# Substitutions in a minibinder against carbon monoxide dehydrogenase

The target was a Pseudomonadota carbon monoxide dehydrogenase, possibly just one domain of it. Its site combined a strand-and-loop segment with a neighbouring helical stretch, presenting hydrophobic side chains alongside lysines and arginines.

Target sequence: MEIEKNVTLPGTPEQVWALLLDPAVMGDCVPGMESIEVVSDVEYVAVMKVKFSFISAKFKLRTKIVEQHPPTFLRSEGTGEDAAVASSLKQRSDISLAAVEGGTALGMKVKVEILGRLGTFGLSAVKTKADRLWDEFCANLGSRLAPSQAQAAG

Starting binder, 67 residues: SPDEEEYERVKEIFLRKLTGEEAREFLAKEKRLRAKGYSSQQIAFALMADHFRKKLVEAIMEYEAQQ

Predicted starting complex, target first:
């Protein structure tokens, strides 16, 4: 399935780029992120919890940055597995940043393939959940870029 | 527990989508699976493996939309 999102964030493309490449920031902004391990400058292993009400999956995600053009374009690819719900995922994401009046336009395109028990929810339900998680990520990222608002998180 | 509370809320929505015969079938299956020690999550996946799948997914997504 494919997800495409566009949002305007405060700050410059360079400021947004620095946050996207900071594992500590990504760990705080991605919903359900429990841990992130830096394998290299371009490779990360993370544990992410995803819930559908009382049903929980905990994915071990392996992600590589496969193309980057700082500060405007980032392409990543990854796979994830959770044995407890017998599910796996495969993803490719493109993030583009452009300076606009009032901030940075962030464009995102993600292709996701989900196999196993979580696939039984169906494409529409999974897409709805993924869309909500992306909106939360963008909101969290934006709050870190708005100095008067971001100070409250400490 | 929060997960058991969420299960019971989803179950209320789910039961409204069932016929009387389907509700009796579900409740009997739920009781058997709990007697075998199945968790709420395991019961949900067992239900999604048969003809309850569509109505259960609808109930879960309806609950999520209210949160």
């Amino acid at each position: 399935m494919e997800i495409e999102k566009n949002v305007t964030l405060p700050g410059t493309p360079e400021q947004v780029w620095a946050l996207l490449l900071d594992p500590a920031v990504m760990g705080d902004c991605v919903p359900g992120m429990e841990s992130i391990e830096v394998v290299s400058d371009v490779e990360y292993v993370a544990v992410m919890k995803v819930k559908f009400s009382f049903i929980s999956a905990k994915f071990k995600l392996r992600t590589k940055i496969v193309e980057q053009h700082p500060p405007t374009f980032l392409r990543s690819e990854g796979t994830g597995e959770d044995a407890a719900v017998a599910s796996s995922l495969k993803q490719r994401s493109d993030i583009s940043l452009a300076a606009v009046e009032g901030g940075t336009a962030l464009g995102m395109k993600v292709k996701v393939e989900i196999l196993g028990r979580l696939g039984t929810f169906g494409l529409s339900a999974v897409k709805t959940k993924a869309d909500r998680l992306w909106d939360e990520f963008c909101a969290n990222l934006g709050s870190r870029l708005a100095p008067s608002q971001a100070q409250a998180a400490g | 527990s929060p997960d058991e509370e969420e299960y019971e809320r989803v179950k209320e929505i789910f039961l409204r989508k069932l016929t009387g015969e389907e509700a009796r079938e579900f409740l009997a299956k739920e009781k058997r699976l709990r007697a075998k020690g199945y968790s709420s999550q395991q019961i949900a996946f067992a239900l999604m493996a048969d003809h309850f799948r569509k109505k259960l997914v609808e109930a879960i997504m309806e609950y999520e939309a209210q949160q």

The binder's first helix met target K51, S53 and F54, while its third and fourth helices reached from that segment to the region around target F121. All structures and all gains or losses in binding were computed, and none was checked experimentally. Each design was built on and compared with the current lead, initially the starting binder.

## Q41H + E64K

Q41H + E64K was predicted to be severely damaging. Binder Q41 had contacted target I55 and hydrogen-bonded to the S56 backbone, while binder E64 had formed a salt bridge with target K129. The variant could not be placed reliably. Charge reversal beside K129 may have contributed, but neither substitution was tested alone.

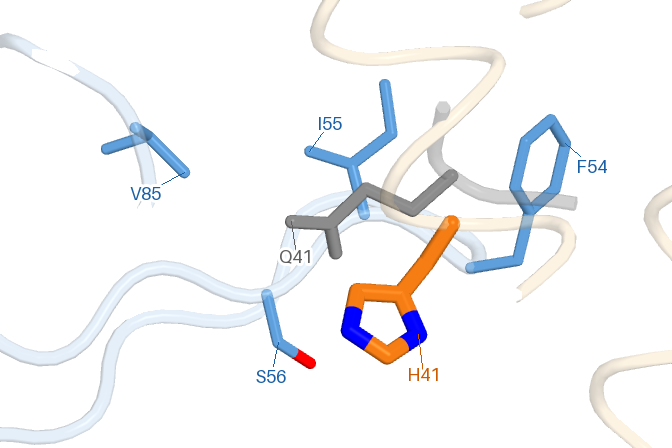
Q41H near target F54, I55, S56 and V85, with the old side chain gray, the new one orange and target residues blue. Only one of the repeated predictions is pictured each time, with dashes for its possible hydrogen bonds; the text counts only contacts that most of the models share.

## I60A

With I60A, the modelled interface deteriorated sharply. The fourth-helix isoleucine had rested against target F52 and F121, linking both parts of the site. Alanine was probably too short to do this, although no dependable model of the complex emerged.

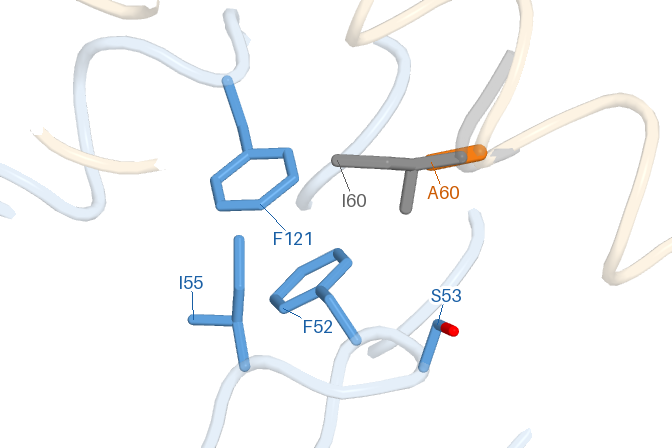
I60A overlaid on the earlier pose, beside target F52, S53, I55 and F121.

## F45L

F45L was also predicted to be highly damaging. From the third helix, binder F45 had touched target I55, V85 and R117. Leucine kept V85 and R117 and added a backbone hydrogen bond with R117, but lost I55, suggesting that the ring's reach mattered.

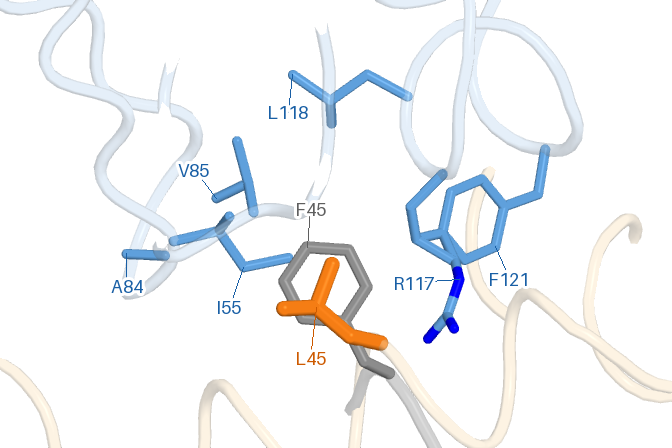
F45L among target I55, V85, R117, L118 and F121.

## E6Y

The modelled interface deteriorated greatly with E6Y. Binder E6, in the first helix, had paired with target K51 and lain against target S53. Tyrosine's contacts were uncertain, but a bulky neutral ring could not have preserved the salt bridge.

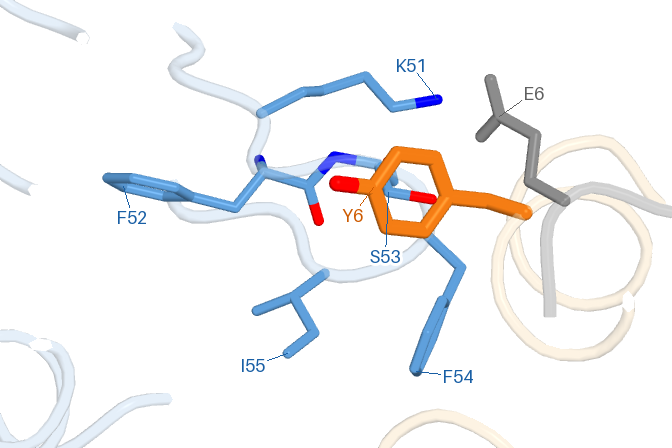
E6Y overlaid on the earlier pose, near target K51, S53 and F54.

## Q41V

Q41V was predicted to be tolerated, with essentially no change, and was not carried forward. Valine kept this third-helix position against target I55 but gave up the hydrogen bond to target S56, which therefore seemed dispensable. Binder D3 and A44 also lost their packing against target F54 and I55, respectively.

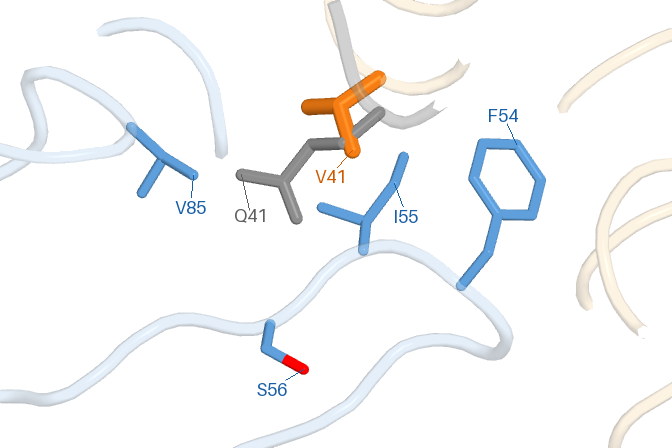
Q41V beside target F54, I55, S56 and V85.

## Q41L + E64R

Combining Q41L + E64R made the modelled interface deteriorate badly, leaving no trustworthy binding arrangement. Besides its salt bridge, binder E64 had contacted target F52 and hydrogen-bonded to the target S53 backbone. Arginine may have been repelled by target K129 and R132, though leucine could also have fitted poorly beside target I55.

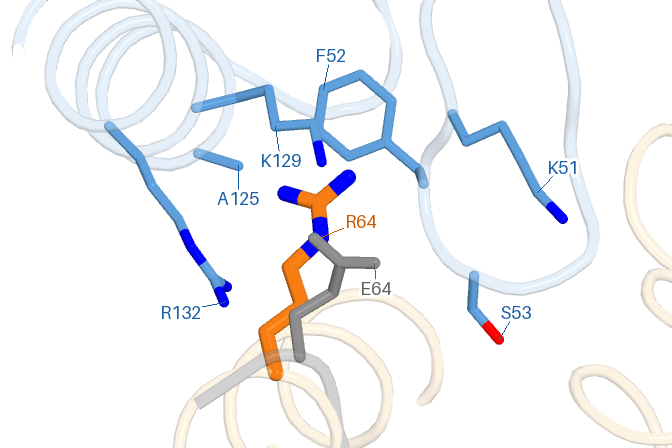
E64R overlaid on the earlier pose, near target F52, S53, K129 and R132.

## V10I

V10I was predicted to be very damaging. Both side chains reached target F54 from the first helix, but binder I60 lost its contact with target F52. The extra bulk may have shifted the binder enough to disturb packing elsewhere.

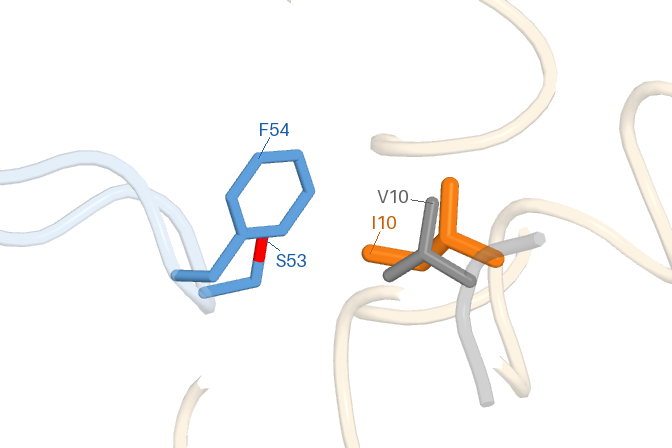
V10I next to target S53 and F54.

## E6A + F45Y

The modelled interface deteriorated with E6A + F45Y, though not drastically. Alanine lost the salt bridge to target K51 and only grazed target S53 and F54, whereas tyrosine retained the contacts with target I55, V85 and R117. That pointed toward the missing charge, without clearing the tyrosine.

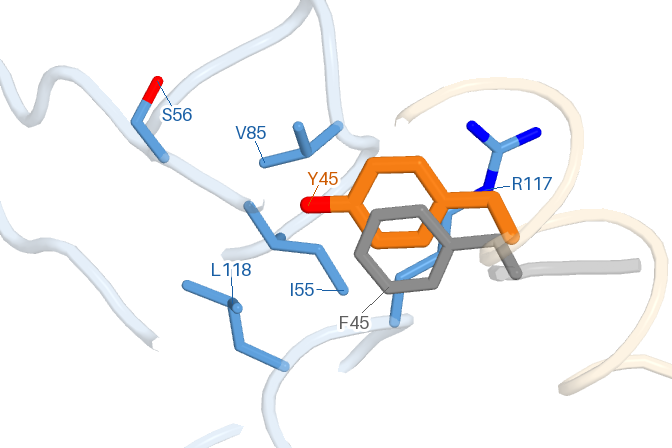
F45Y among target I55, V85, R117 and L118.

## M48E + E64H

For M48E + E64H, the prediction was strongly damaging. Binder M48, in the third helix, had leaned on target F121, and binder E64 had paired with target K129. The new contacts could not be established, but both a charge against an aromatic ring and a lost salt bridge were plausible costs.

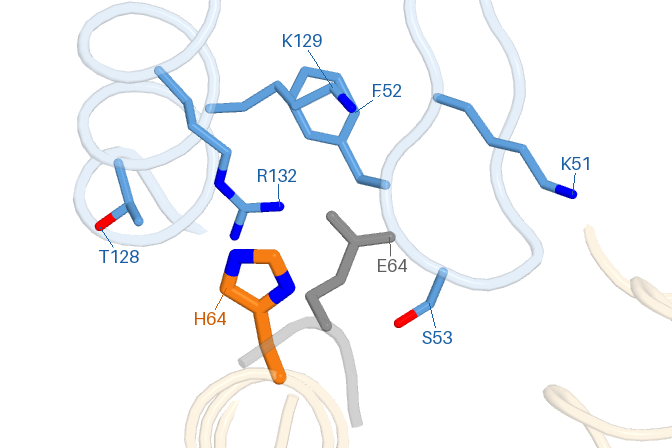
E64H near target F52, S53, K129 and R132.

## D3P + S40I

With D3P + S40I, the modelled interface improved, and this design became the current lead. Binder D3 had formed a salt bridge with target K51 and contacted target F54; proline merely brushed F54. Isoleucine, like the serine before it, met F54 from the third helix. Its larger nonpolar surface may have suited that ring, and proline often fits near the start of a helix, but the two effects were not separated.

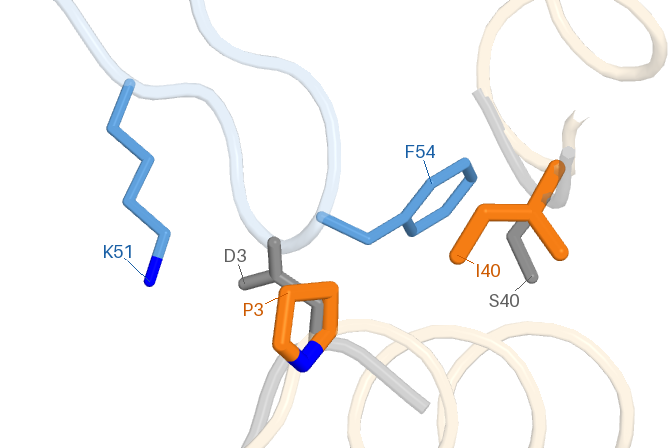
D3P + S40I with target K51 and F54.

## A44G

A44G was predicted to be advantageous and joined D3P + S40I in the current lead. The third-helix alanine had sat against target F54 and I55, which glycine hardly reached, but binder I60 gained a contact with F54. Removing the methyl group perhaps let that ring settle deeper between the helices.

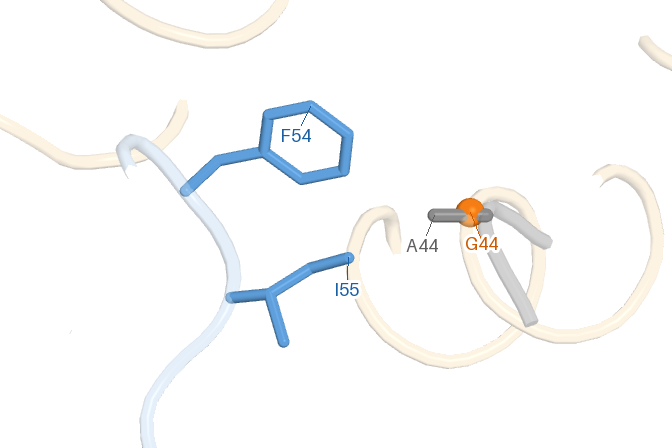
A44G facing target F54 and I55.

## M48F

M48F caused the modelled interface to deteriorate steeply. Phenylalanine kept methionine's contact with target F121 and added target I55, so the contacts did not explain the result. A rigid ring may have fitted less well than a flexible chain.

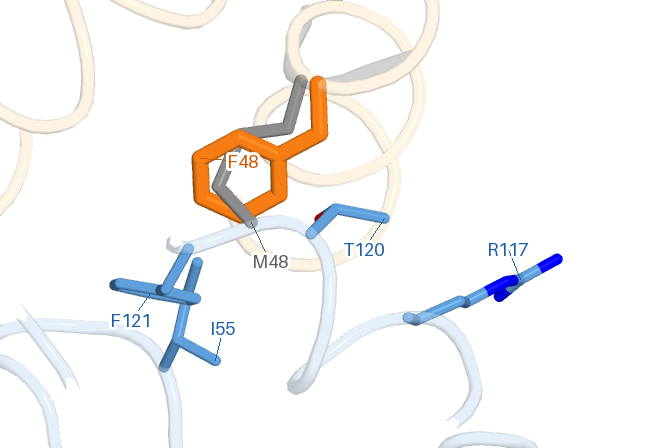
M48F among target I55, R117, T120 and F121.

## E6R + Y63M

E6R + Y63M was predicted to be seriously damaging. Arginine still touched target S53 and F54 and gained a hydrogen bond to the S53 backbone, but put a positive charge beside target K51 in place of the salt bridge. On the fourth helix, methionine kept little of tyrosine's contact with target S53. Repulsion and looser packing could both have contributed.

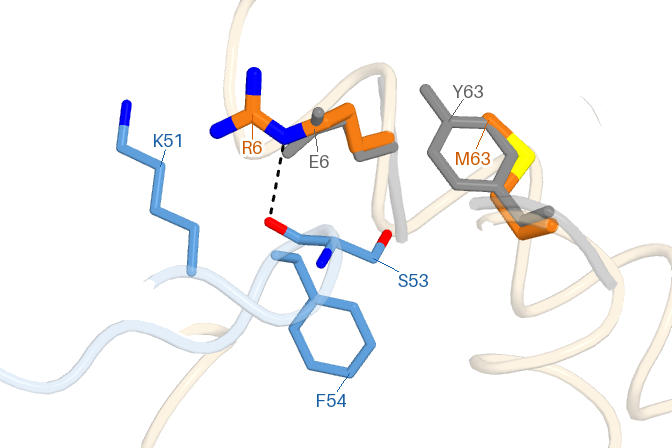
E6R + Y63M around target K51, S53 and F54.

## Q41S + R53L

The modelled interface deteriorated severely under Q41S + R53L. Binder Q41 and R53 had hydrogen-bonded to the target backbone at S56 and T120, respectively. Leucine's side chain could not make such a bond, and serine may have been too short to reach target I55, but the complex was too uncertain to tell.

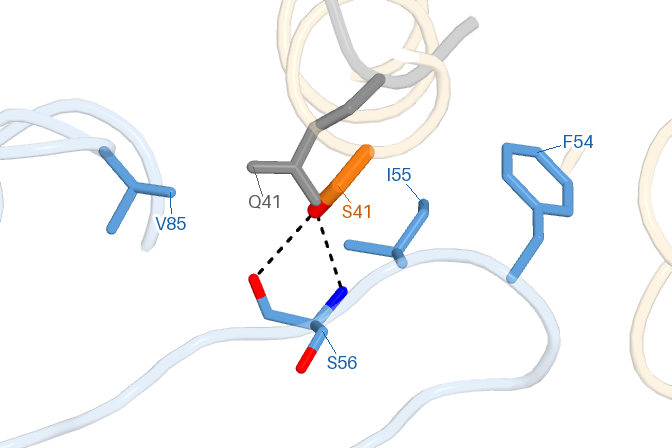
Q41S near target F54, I55, S56 and V85.

## Y7E + M48R

Together, Y7E + M48R were predicted to be highly damaging. Binder Y7, in the first helix, had lain against target F54, and binder M48 against target F121. No convincing placement was found, possibly because both hydrophobic contacts had been handed to charged residues.

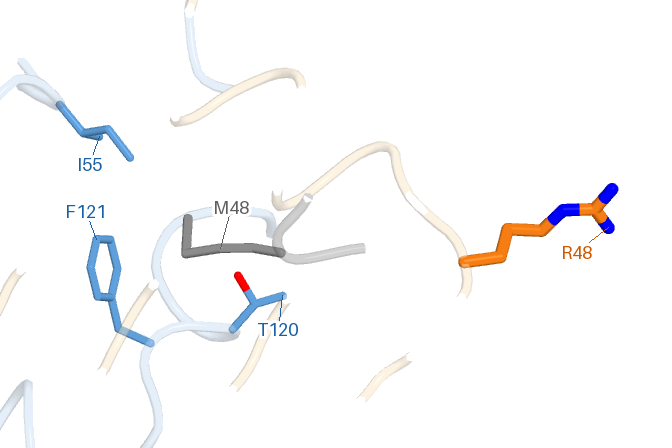
M48R overlaid on the earlier pose, near target I55, T120 and F121.

## E6F + I40Q

After E6F + I40Q, the modelled interface deteriorated dramatically and the binder's position became uncertain. The pair removed the acidic partner of target K51 and put a polar amide where isoleucine had met target F54. Either could have been responsible.

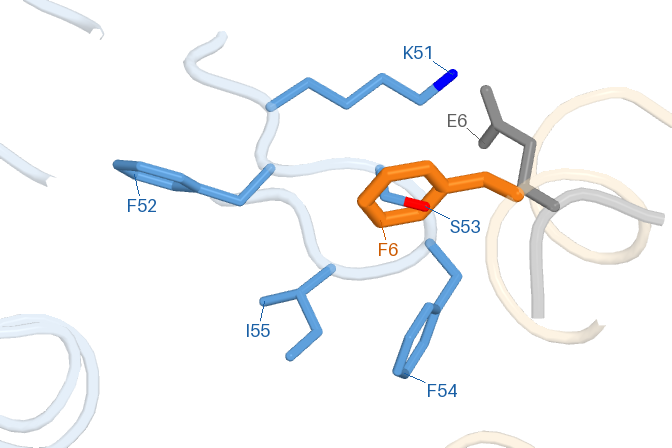
E6F overlaid on the earlier pose, beside target K51, S53 and F54.

## Q41W

Q41W was predicted to be severely damaging. Glutamine had fitted beside target I55 and S56, whereas tryptophan yielded no reliable complex. Since valine had been tolerated in the starting binder, excess bulk seemed a likelier cause than the lost hydrogen bond.

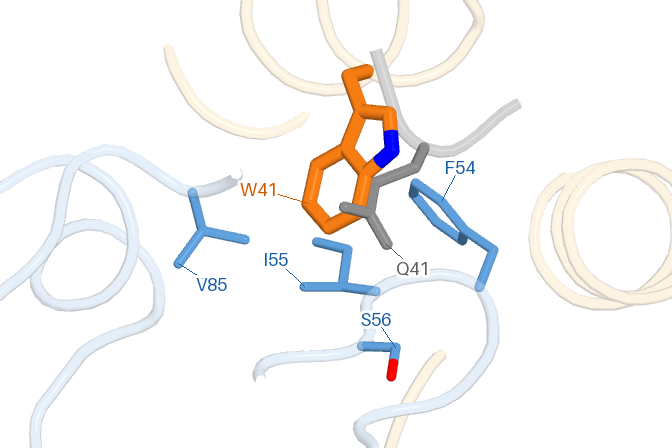
Q41W beside target F54, I55, S56 and V85.

## The final design

The best design overall carried D3P + S40I + A44G. Its interface was modelled with confidence and improved on the starting one.

Final sequence: SPPEEEYERVKEIFLRKLTGEEAREFLAKEKRLRAKGYSIQQIGFALMADHFRKKLVEAIMEYEAQQ

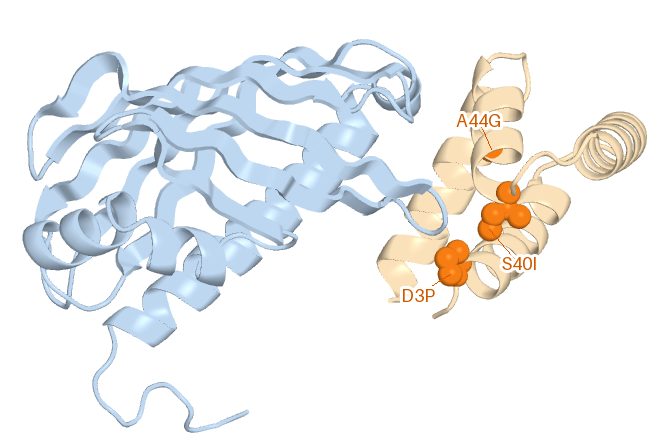
The final complex, with the target pale blue, the binder pale orange and the side chains changed by D3P + S40I + A44G as orange spheres.

## What this target wanted from a binder

The predictions favored a closely fitted, largely nonpolar surface around the target's phenylalanines. Binder Y7, V10, I40 and I60 surrounded target F54, with binder G44 apparently leaving room. Binder M48, V57 and I60 covered target F121, binder I60 and M61 met target F52, and the ring of binder F45 spanned target I55, V85, R117 and L118. Binder P3 and I40 were supported only as a pair, and V57 and M61 were never varied.

They also favored keeping the acidic binder E6 and E64 opposite target K51 and K129, although E64 was only changed alongside other residues. The same caveat applied to binder R53, which bonded to the target T120 backbone, and binder Y63, which contacted target S53. Binder position 41 accepted glutamine or valine.

The predictions argued against positive charge at binder positions 6 and 64, charged residues facing the target's rings, and trimming binder F45 to leucine or I60 to alanine. Extra hydrophobic bulk was no general solution either: V10I, Q41W and M48F were each predicted to be severely damaging.